An arginine on a strand stood out in a binding site otherwise rich in leucines and aspartates. The site belonged to a DUF1830 domain-containing protein from Synechococcaceae, and the binder was an antibody Fv. Nothing was measured in a lab: the structures and the effect of every edit were computed.

Target: MTTGTCLYRNTSNQIVILRCIGPETFFQEKVVFPFEDWLFRCPPRSRVDIWTHGLTGAEQLDSINAEDLLLPAEVVPPGGG

Starting Fv: VH: QVQLVQSGAEVKKPGSSVKVSCKASGGVSISDGISWVRQAPGQGLEWMGWIYPSLGLTNYAQKFQGRVIITADESSNTAYMELNSLKSEDTAVYYCAKLANTVLLLPIPPLLEESNIWGQGTMVTVSS VL: DIVLTQTPLSLPVSLGDQASISCRSSQSYLFTDASKHFHWYLQKPGQSPKLLIYKGSNRFSGVPDRFSGSGSGTDFTLKISRVEAEDLGVYFCSQERGWKGTTFGAGTKLELK

A model of the two together, with the target as the first chain:
């Protein structure tokens, strides 16, 4: 499976949970603390869902294409992060 | 007042270089992204590239790759755009801008007033 | 690379007319509403561009309600229900590409007949 390197920055004061869902049952989940970065690898044709835990339970805040988080090739270190 | 203030107009000869500055003030920071956009007389907007200093990221439009260098000095809240090997077709107004960004800055984008700010423009004229 | 095609490039109007400007992207999005990526800017004569509509249909602060944006997929439209003199200028669509940056359309000049 072809993969690329993505970078996400949590721009809020809330803890968020990112879920990357891709082809061939690809799945990856990460808790990202406020103002932290997450460097991760995934297939470019993946969806990234952003969740938080609200007063009434889990709440999805947004959904984006992993392609939007894909770093330009020249800035990607070997092996990813 | 929130502002991006650019350096003054310049007249340059072909083959030389120009470096335009862009200072942010009024509570606006360059650390979370600044783009450079140019506009030749009577023409449209042309995105040149951007810098995201707090992440150490820079990206350039393919047309300018190899000729443009975008840098930042976070301590002075100032971004710079240098364009080398100038030609007459580089005659344009050069803008720095914090463009609308509703895709990368998640889950809560910054206030749109802080992410939609354009400098006044810097006219660069390339003539022999 | 993404190409944004604006039509028309020139739109002559009389004051009070309705106006419609189209923007088409060469790239679709698989999982999410593509409107997140699309914004409209207005550049009045002698001024820097200013954000007019963001995320396809949302008016920026201070933008009159005679401006409306719509669209989905790869096709987006800006409409002005009744053109006023202050609306004259060049309208640009734009598309965000995440860390890769932004692309602008060629512009549509709204001008008096």
């Amino acid at each position: 499976m072809t993969t690329g390197t993505c970078l996400y920055r949590n721009t809020s004061n809330q803890i968020v949970i990112l879920r990357c869902i891709g082809p061939e049952t690809f799945f990856q989940e990460k808790v990202v603390f406020p103002f932290e970065d997450w460097l991760f690898r995934c297939p470019p044709r993946s969806r990234v869902d952003i969740w938080t835990h609200g007063l009434t339970g889990a709440e999805q805040l947004d959904s984006i294409n992993a392609e939007d988080l894909l770093l330009p090739a020249e800035v990607v270190p070997p092996g990813g992060g | 007042q929130v502002q991006l203030v650019q350096s003054g107009a310049e007249v340059k000869k072909p083959g030389s270089s120009v470096k335009v500055s862009c200072k942010a003030s009024g509570g606006v920071s360059i650390s979370d992204g600044i783009s450079w956009v140019r506009q030749a007389p009577g023409q449209g907007l042309e995105w040149m590239g951007w810098i995201y200093p707090s992440l150490g990221l820079t990206n350039y439009a393919q047309k300018f790759q190899g000729r443009v260098i975008i840098t930042a000095d976070e301590s002075s809240n100032t971004a710079y755009m240098e364009l080398n090997s100038l030609k007459s077709e580089d005659t344009a107004v050069y803008y720095c801008a914090k463009l609308a960004n509703t895709v990368l800055l998640l889950p809560i984008p910054p206030l749109l007033e802080e992410s939609n700010i354009w400098g006044q423009g810097t006219m660069v004229t390339v003539s022999s | 690379d993404i190409v944004l095609t604006q039509t028309p490039l020139s739109l002559p109007v009389s004051l009070g007319d309705q106006a419609s400007i189209s923007c088409r992207s060469s790239q679709s999005y698989l999982f999410t509403d593509a409107s997140k990526h699309f914004h409209w800017y207005l550049q009045k004569p002698g001024q820097s561009p200013k954000l007019l509509i963001y995320k396809g249909s949302n008016r920026f602060s201070g933008v009159p309600d005679r401006f409306s944006g719509s669209g989905s997929g790869t096709d987006f439209t800006l409409k002005i229900s009744r053109v006023e003199a202050e609306d004259l200028g060049v309208y640009f669509c734009s598309q965000e590409r995440g860390w890769k940056g932004t692309t602008f359309g060629a512009g549509t000049k709204l001008e008096l007949k």

Numbering runs sequentially along each chain. Binder residues carry VH or VL, and residues without a prefix are the target's. Each round was built on and compared with the template, the best design up to then.

At the start, CDR-H2 met R9 and a hydrophobic patch around L7 and L71, CDR-H3 lay against T11, I50 and I64, and CDR-L1 reached D62, N65 and D68. VL W99 packed on L7, L69 and L71.

## Round 1

VH L55M with VL F31V/G98L/K100G was computed to be strongly unfavorable. VH L55 had packed on L7 and R9, while VL F31 had covered R45, S46 and R47, a span valine would struggle to match. The variant had no reliable pose, so the cause remained open.

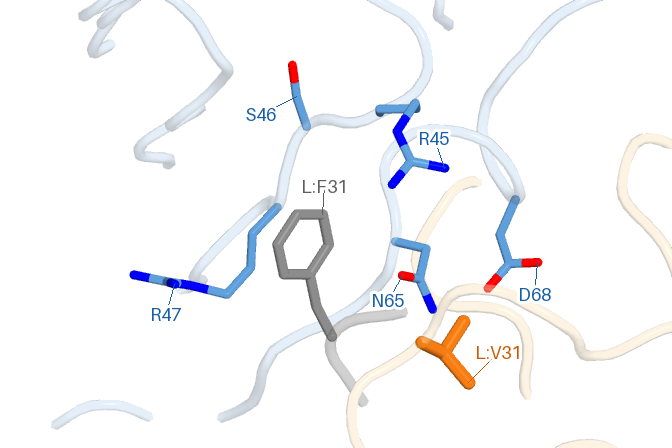
VL F31V near R45, S46 and R47, with the variant laid onto the earlier pose (old side chain gray, new orange, target residues blue). Dashes in these pictures mark polar contacts in a single prediction; the discussion ignores those that don't recur across predictions.

## Round 2

Predicted affinity was lower for VH Y52R/L55F/L104N/L106Y. VH F55 kept the leucine's partners. VH Y106 added packing on Y8 but lost the backbone hydrogen bond to T11, and VL H37 stopped packing on D68. The larger ring may have fitted awkwardly, although it was not tested alone.

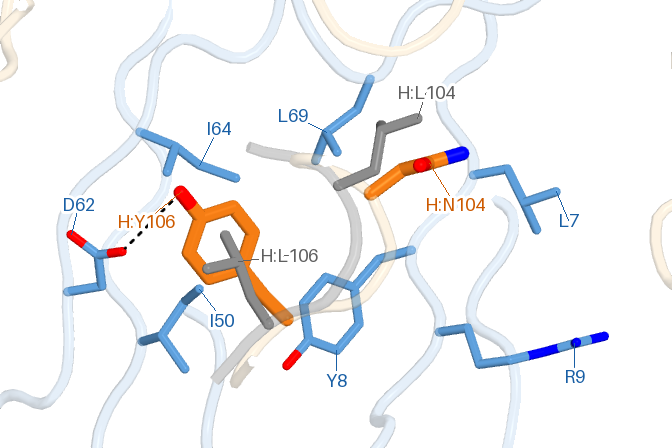
VH L106Y/L104N beside Y8, R9, I50, D62 and I64.

## Round 3

The calculation strongly disfavored VH L55D/L104R with VL F31Q/G98H. VH D55 traded hydrophobic packing for a salt bridge to R9, which also put it near the like-charged D37. VL Q31 retained only R47. The pose shifted and VH L106 left I50 and I64, losses that probably outweighed the new ion pair.

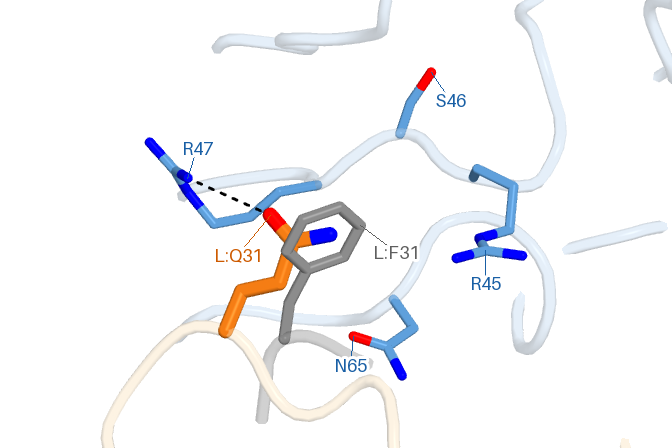
VL F31Q near R45, S46, R47 and N65.

## Round 4

VH L55V/L105I with VL L30I/F31N was predicted to bind more weakly. The shorter VH V55 reached L7 but not R9, and VL N31 packed on N65 instead of the R45 to R47 stretch. VH L57 also lost L71, so the smaller side chains seemed to leave the interface less well filled.

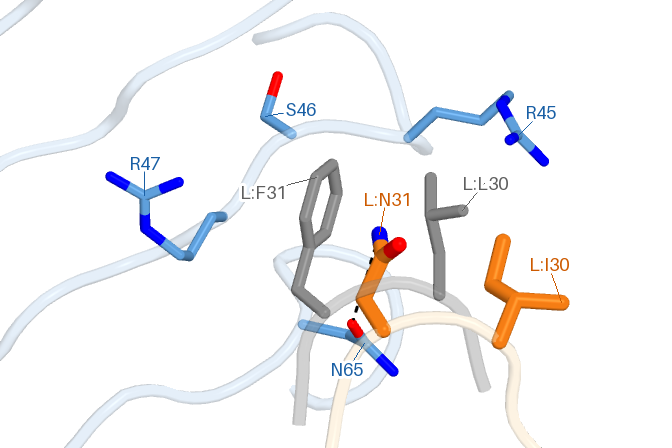
VL F31N/L30I beside R45, R47 and N65.

## Round 5

With VH L57S and VL Y29V, predicted affinity was much lower. VH L57 had rested on L71 and V75, whereas serine only grazed V75. VL Y29 had made little contact to begin with, making the lost hydrophobic cover at VH 57 the likelier explanation.

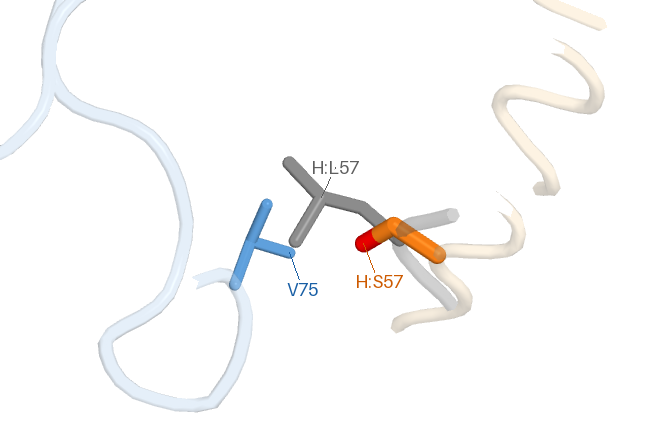
VH L57S next to V75, with the old binder laid onto the new pose.

## Round 6

VH Y52A/N59D/L104R plus VL G98R was heavily disfavored by the calculation. Of the original residues, only VH N59 had packed firmly, on P72. Arginine at VL 98 might look suited to nearby D68, but no trustworthy pose emerged to show such a pairing or explain the loss.

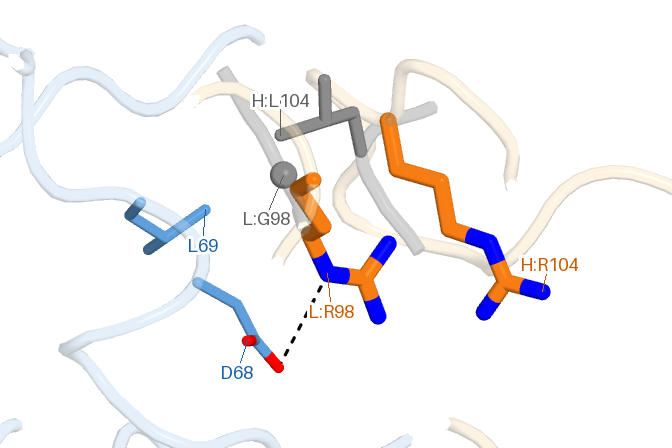
VL G98R and VH L104R near D68 and L69.

## Round 7

VL K36R/F38L was computed to be favorable and became the template. VL R36 kept the lysine's salt bridge to D62 and added a hydrogen bond to the S63 backbone, as a guanidinium group with several donors can. VL 38 made no steady contact with either side chain. Arginine was thus the plausible contributor, though an indirect effect of the leucine remained possible.

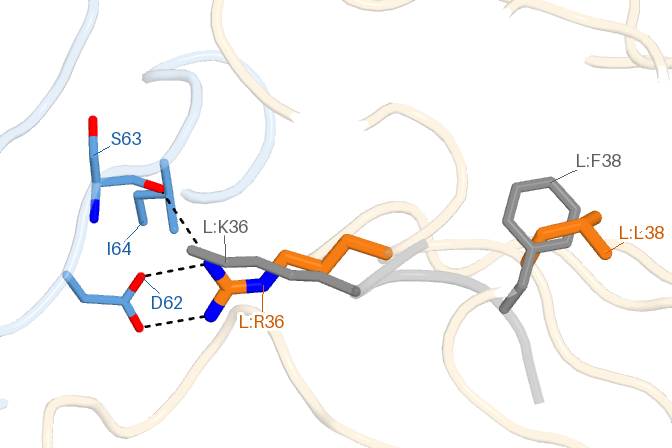
VL K36R/F38L with D62, S63 and I64.

## Round 8

The calculation disfavored VH L55S/L105F/L106Y with VL Y29F. VH Y106 gained contacts, including a hydrogen bond to D62, but VH S55 gave up the packing on L7 and R9. VL R36 lost its bond to S63, and VL H37 let go of D68. A richer network at one position apparently did not cover the losses elsewhere.

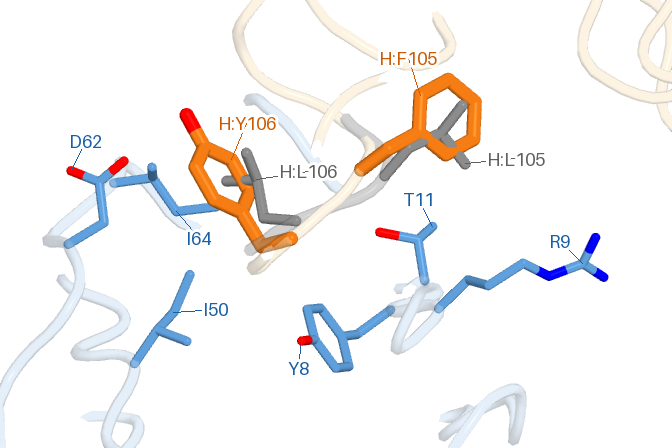
VH L106Y/L105F among Y8, T11, I50, D62 and I64.

## Round 9

VH L104Q/L106F lowered predicted affinity. VH Q104 made only glancing contact. VH F106 kept I50 and I64 and reached L69, but its backbone bond to Y8 disappeared, as did the one between VL W99 and D68. Again, an aromatic ring here may have disturbed the backbone fit.

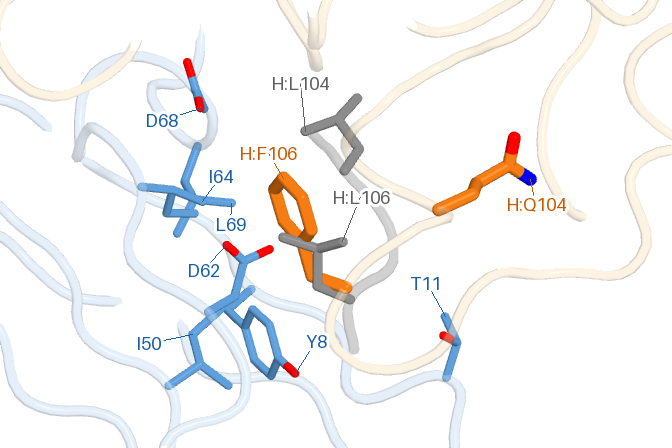
VH L106F/L104Q near Y8, T11, I50, I64 and L69.

## Round 10

VH G33Y/V103P/P107S/S115K was predicted to bind more tightly and was carried forward as the template. VH P103 packed on L69 where valine had met D68, a better match for a nonpolar side chain. VH S107 exchanged packing on S12, V16 and L61 for a hydrogen bond to Y8.

The pose shifted, so that VH D32 formed a salt bridge with R9, taking over from VH S54 and VH L55, and VH W50 reached L71. VH Y33 and VH K115 had no steady target contact. No single edit could be credited.

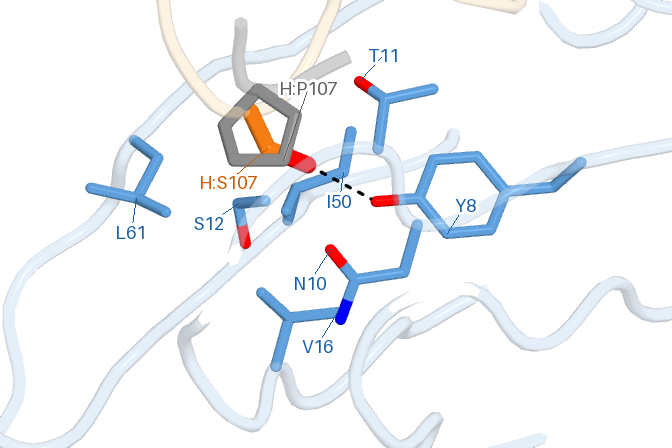
VH P107S near Y8, S12, V16 and L61.

## Round 11

VH L57P/N59T/L111F with VL R36N was computed to be highly unfavorable. VH P57 kept V75 but lost L71 and P77, VH T59 left V75, and VH F111 lost the leucine's contact with F35. The short, neutral VL N36 reached neither D62 nor I64. Any of these losses could have contributed.

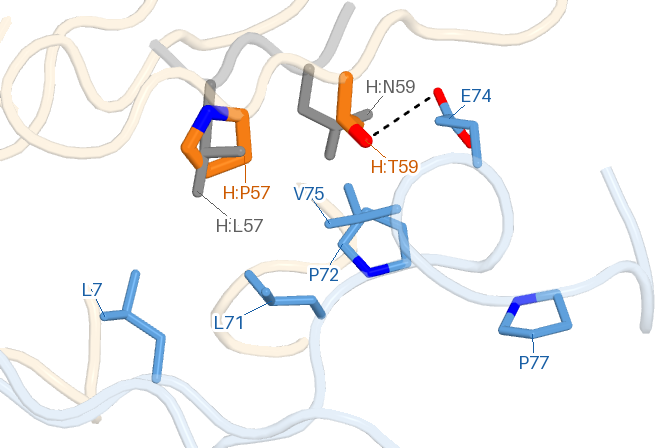
VH L57P/N59T beside L71, P72, V75 and P77.

## Round 12

Predicted affinity was far lower after VH Y33G/P103V/S107P and VL R36K, all returns to starting residues. The earlier contacts with R9 came back, while VH D32 lost its salt bridge and VH W50 left L71. VL K36 still paired with D62 but did not pack on I64. The two retained edits, VH S115K and VL F38L, were therefore insufficient to preserve the predicted gains.

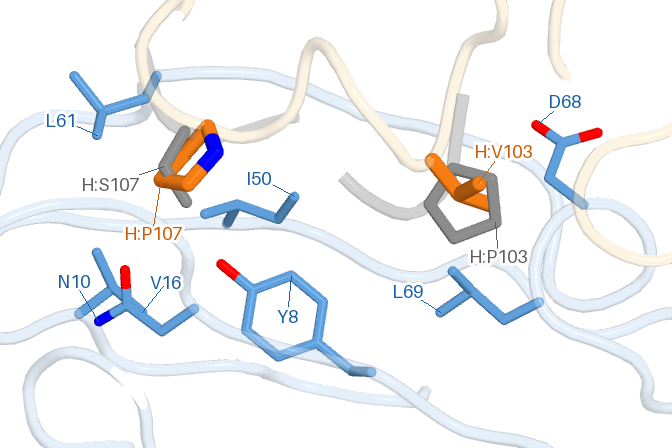
VH S107P/P103V near Y8, I50, L61, D68 and L69.

## Round 13

VH D32E/S107P with VL F31Y/E96D left predicted affinity about the same, and the template stayed. VH E32 preserved the salt bridge to R9, and VH P107 replaced the Y8 hydrogen bond with packing on I50 and L61. VL F31 had by now lost steady contact, and tyrosine added little. Either acid seemed workable at VH 32, and serine at VH 107 appeared dispensable.

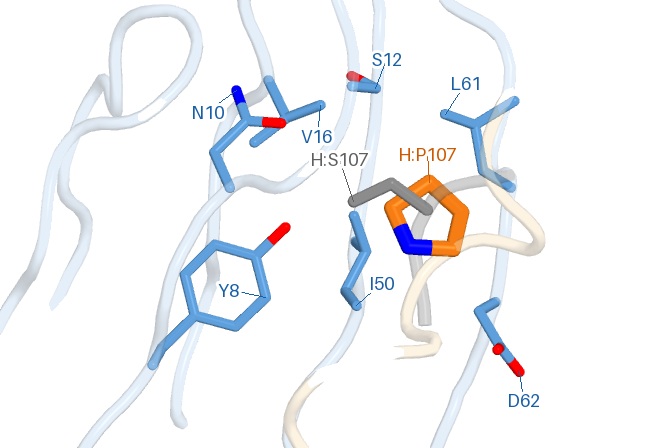
VH S107P beside Y8, I50 and L61.

## Round 14

VH L106S with VL K100W was computed to be roughly neutral and was not kept. Serine gave up nearly all the leucine's packing on Y8, I50, D62, I64 and L69. VL W100 stayed on P72 and added a hydrogen bond to the L70 backbone. Either that gain offset the loss, or VH L106 mattered less than its contacts suggested.

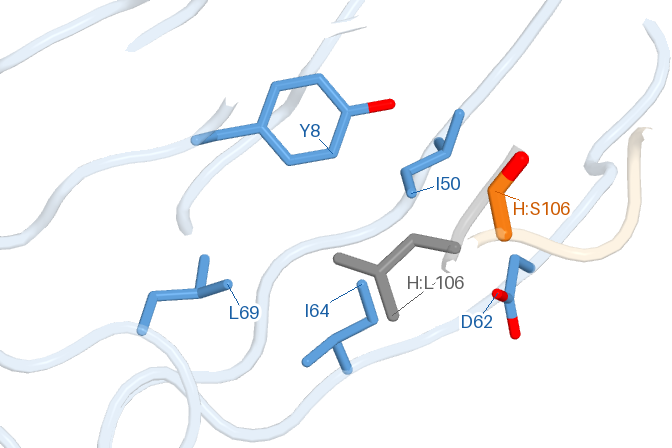
VH L106S among Y8, I50, D62, I64 and L69.

## Round 15

VH D32P/Y52L/S54L/S107L was predicted to bind much more weakly. No dependable pose was found, but the replacements lacked the groups behind three polar contacts: VH D32 to R9, VH Y52 to D37 and VH S107 to Y8. Given round 13, the first two were the likelier costs.

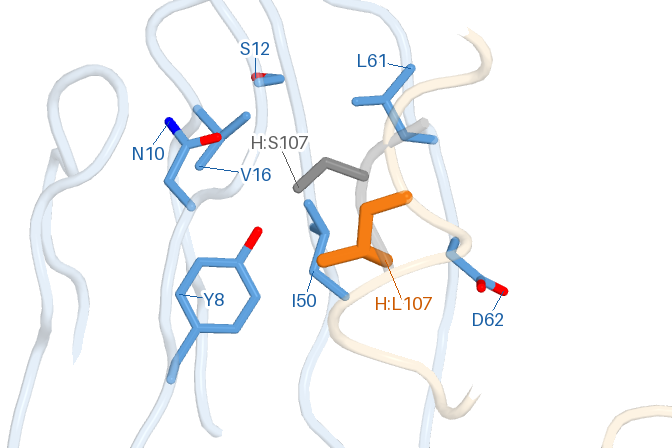
VH S107L near Y8, S12, V16 and L61.

## Round 16

The calculation sharply disfavored VH L55F/P103L. VH F55 kept L7 and D37 but lost L39. VH L103 still packed on L69, yet VH L104 stopped packing on R9 and T11, and VH W50 left L71. Proline may have been holding CDR-H3 in shape, though the two edits were not separated.

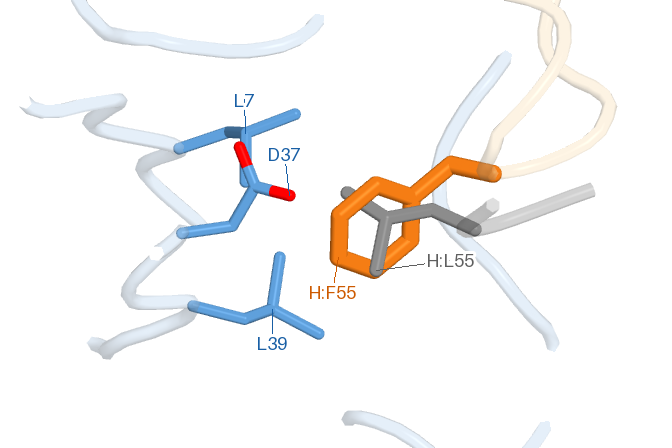
VH L55F beside L7, D37 and L39.

## Round 17

For VH L57T with VL T32S/R36F/K55R, predicted affinity was far lower. Both VL R36 and VL K55 had formed salt bridges with D62, which phenylalanine cannot do, and threonine offered less hydrophobic surface to L71, V75 and P77. With no credible pose, these explanations stayed tentative.

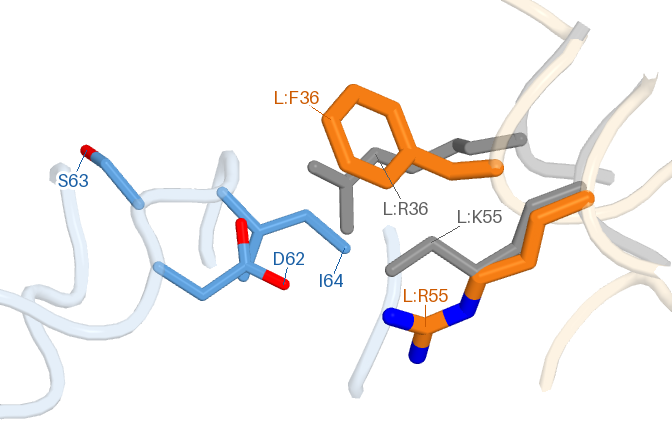
VL R36F/K55R near D62, S63 and I64, with the variant laid onto the earlier pose.

## Round 18

VH L106V/S107R with VL T32A/G98L was computed to be very unfavorable, and its pose was unresolved. Alanine removed the hydroxyl at VL 32, a position that had hydrogen-bonded to N65, and arginine put a long, charged side chain near V16 and L61. Every variant replacing VL G98 fared much worse, hinting at limited room or a need for glycine's flexibility.

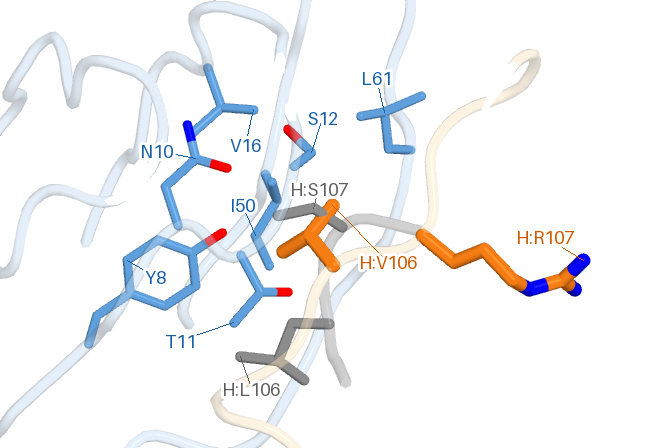
VH L106V/S107R near Y8, T11, V16, I50 and L61.

## What the target wanted

The best design came from round 10 and carried VH G33Y/V103P/P107S/S115K and VL K36R/F38L. Its modelled interface was confident, and its predicted affinity was much higher than the starting Fv's.

Final Fv: VH: QVQLVQSGAEVKKPGSSVKVSCKASGGVSISDYISWVRQAPGQGLEWMGWIYPSLGLTNYAQKFQGRVIITADESSNTAYMELNSLKSEDTAVYYCAKLANTPLLLSIPPLLEEKNIWGQGTMVTVSS VL: DIVLTQTPLSLPVSLGDQASISCRSSQSYLFTDASRHLHWYLQKPGQSPKLLIYKGSNRFSGVPDRFSGSGSGTDFTLKISRVEAEDLGVYFCSQERGWKGTTFGAGTKLELK

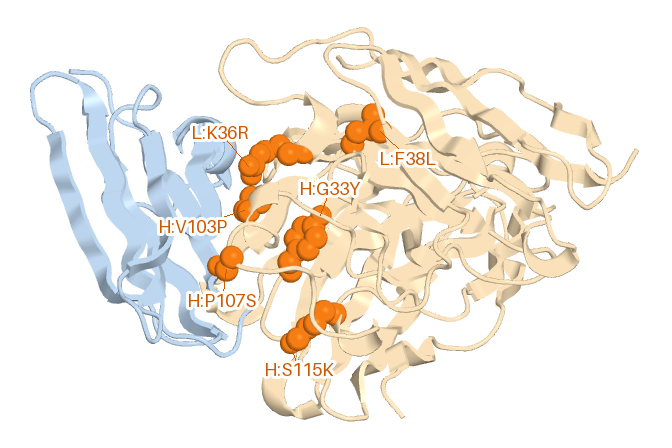
The final complex, with the target pale blue, the binder pale orange and side chains that differ from the start as orange spheres.

The predictions favored complementary charges at two points: an acid at VH 32 for R9, and arginine at VL 36, joined by VL K55, for D62. They also favored hydrophobic cover, with VH L55 on L7 and L39, VH L57 on L71, V75 and P77, VH P103 on L69, and VH W50 and VL W99 around L71, although neither tryptophan was varied. Hydrogen bonds from VH Y52 to D37, VL T32 to N65 and VL H37 to D68 completed the modelled interface.

VH 106 accepted leucine or, alongside VL W100, serine, and VH 107 accepted serine or proline. The calculation argued against aromatic rings at VH 106, an acid at VH 55 beside D37, neutral residues at VL 36, and replacing VH L55, VH L57, VH P103 or VL G98. Because every round combined edits, these preferences remained inferences.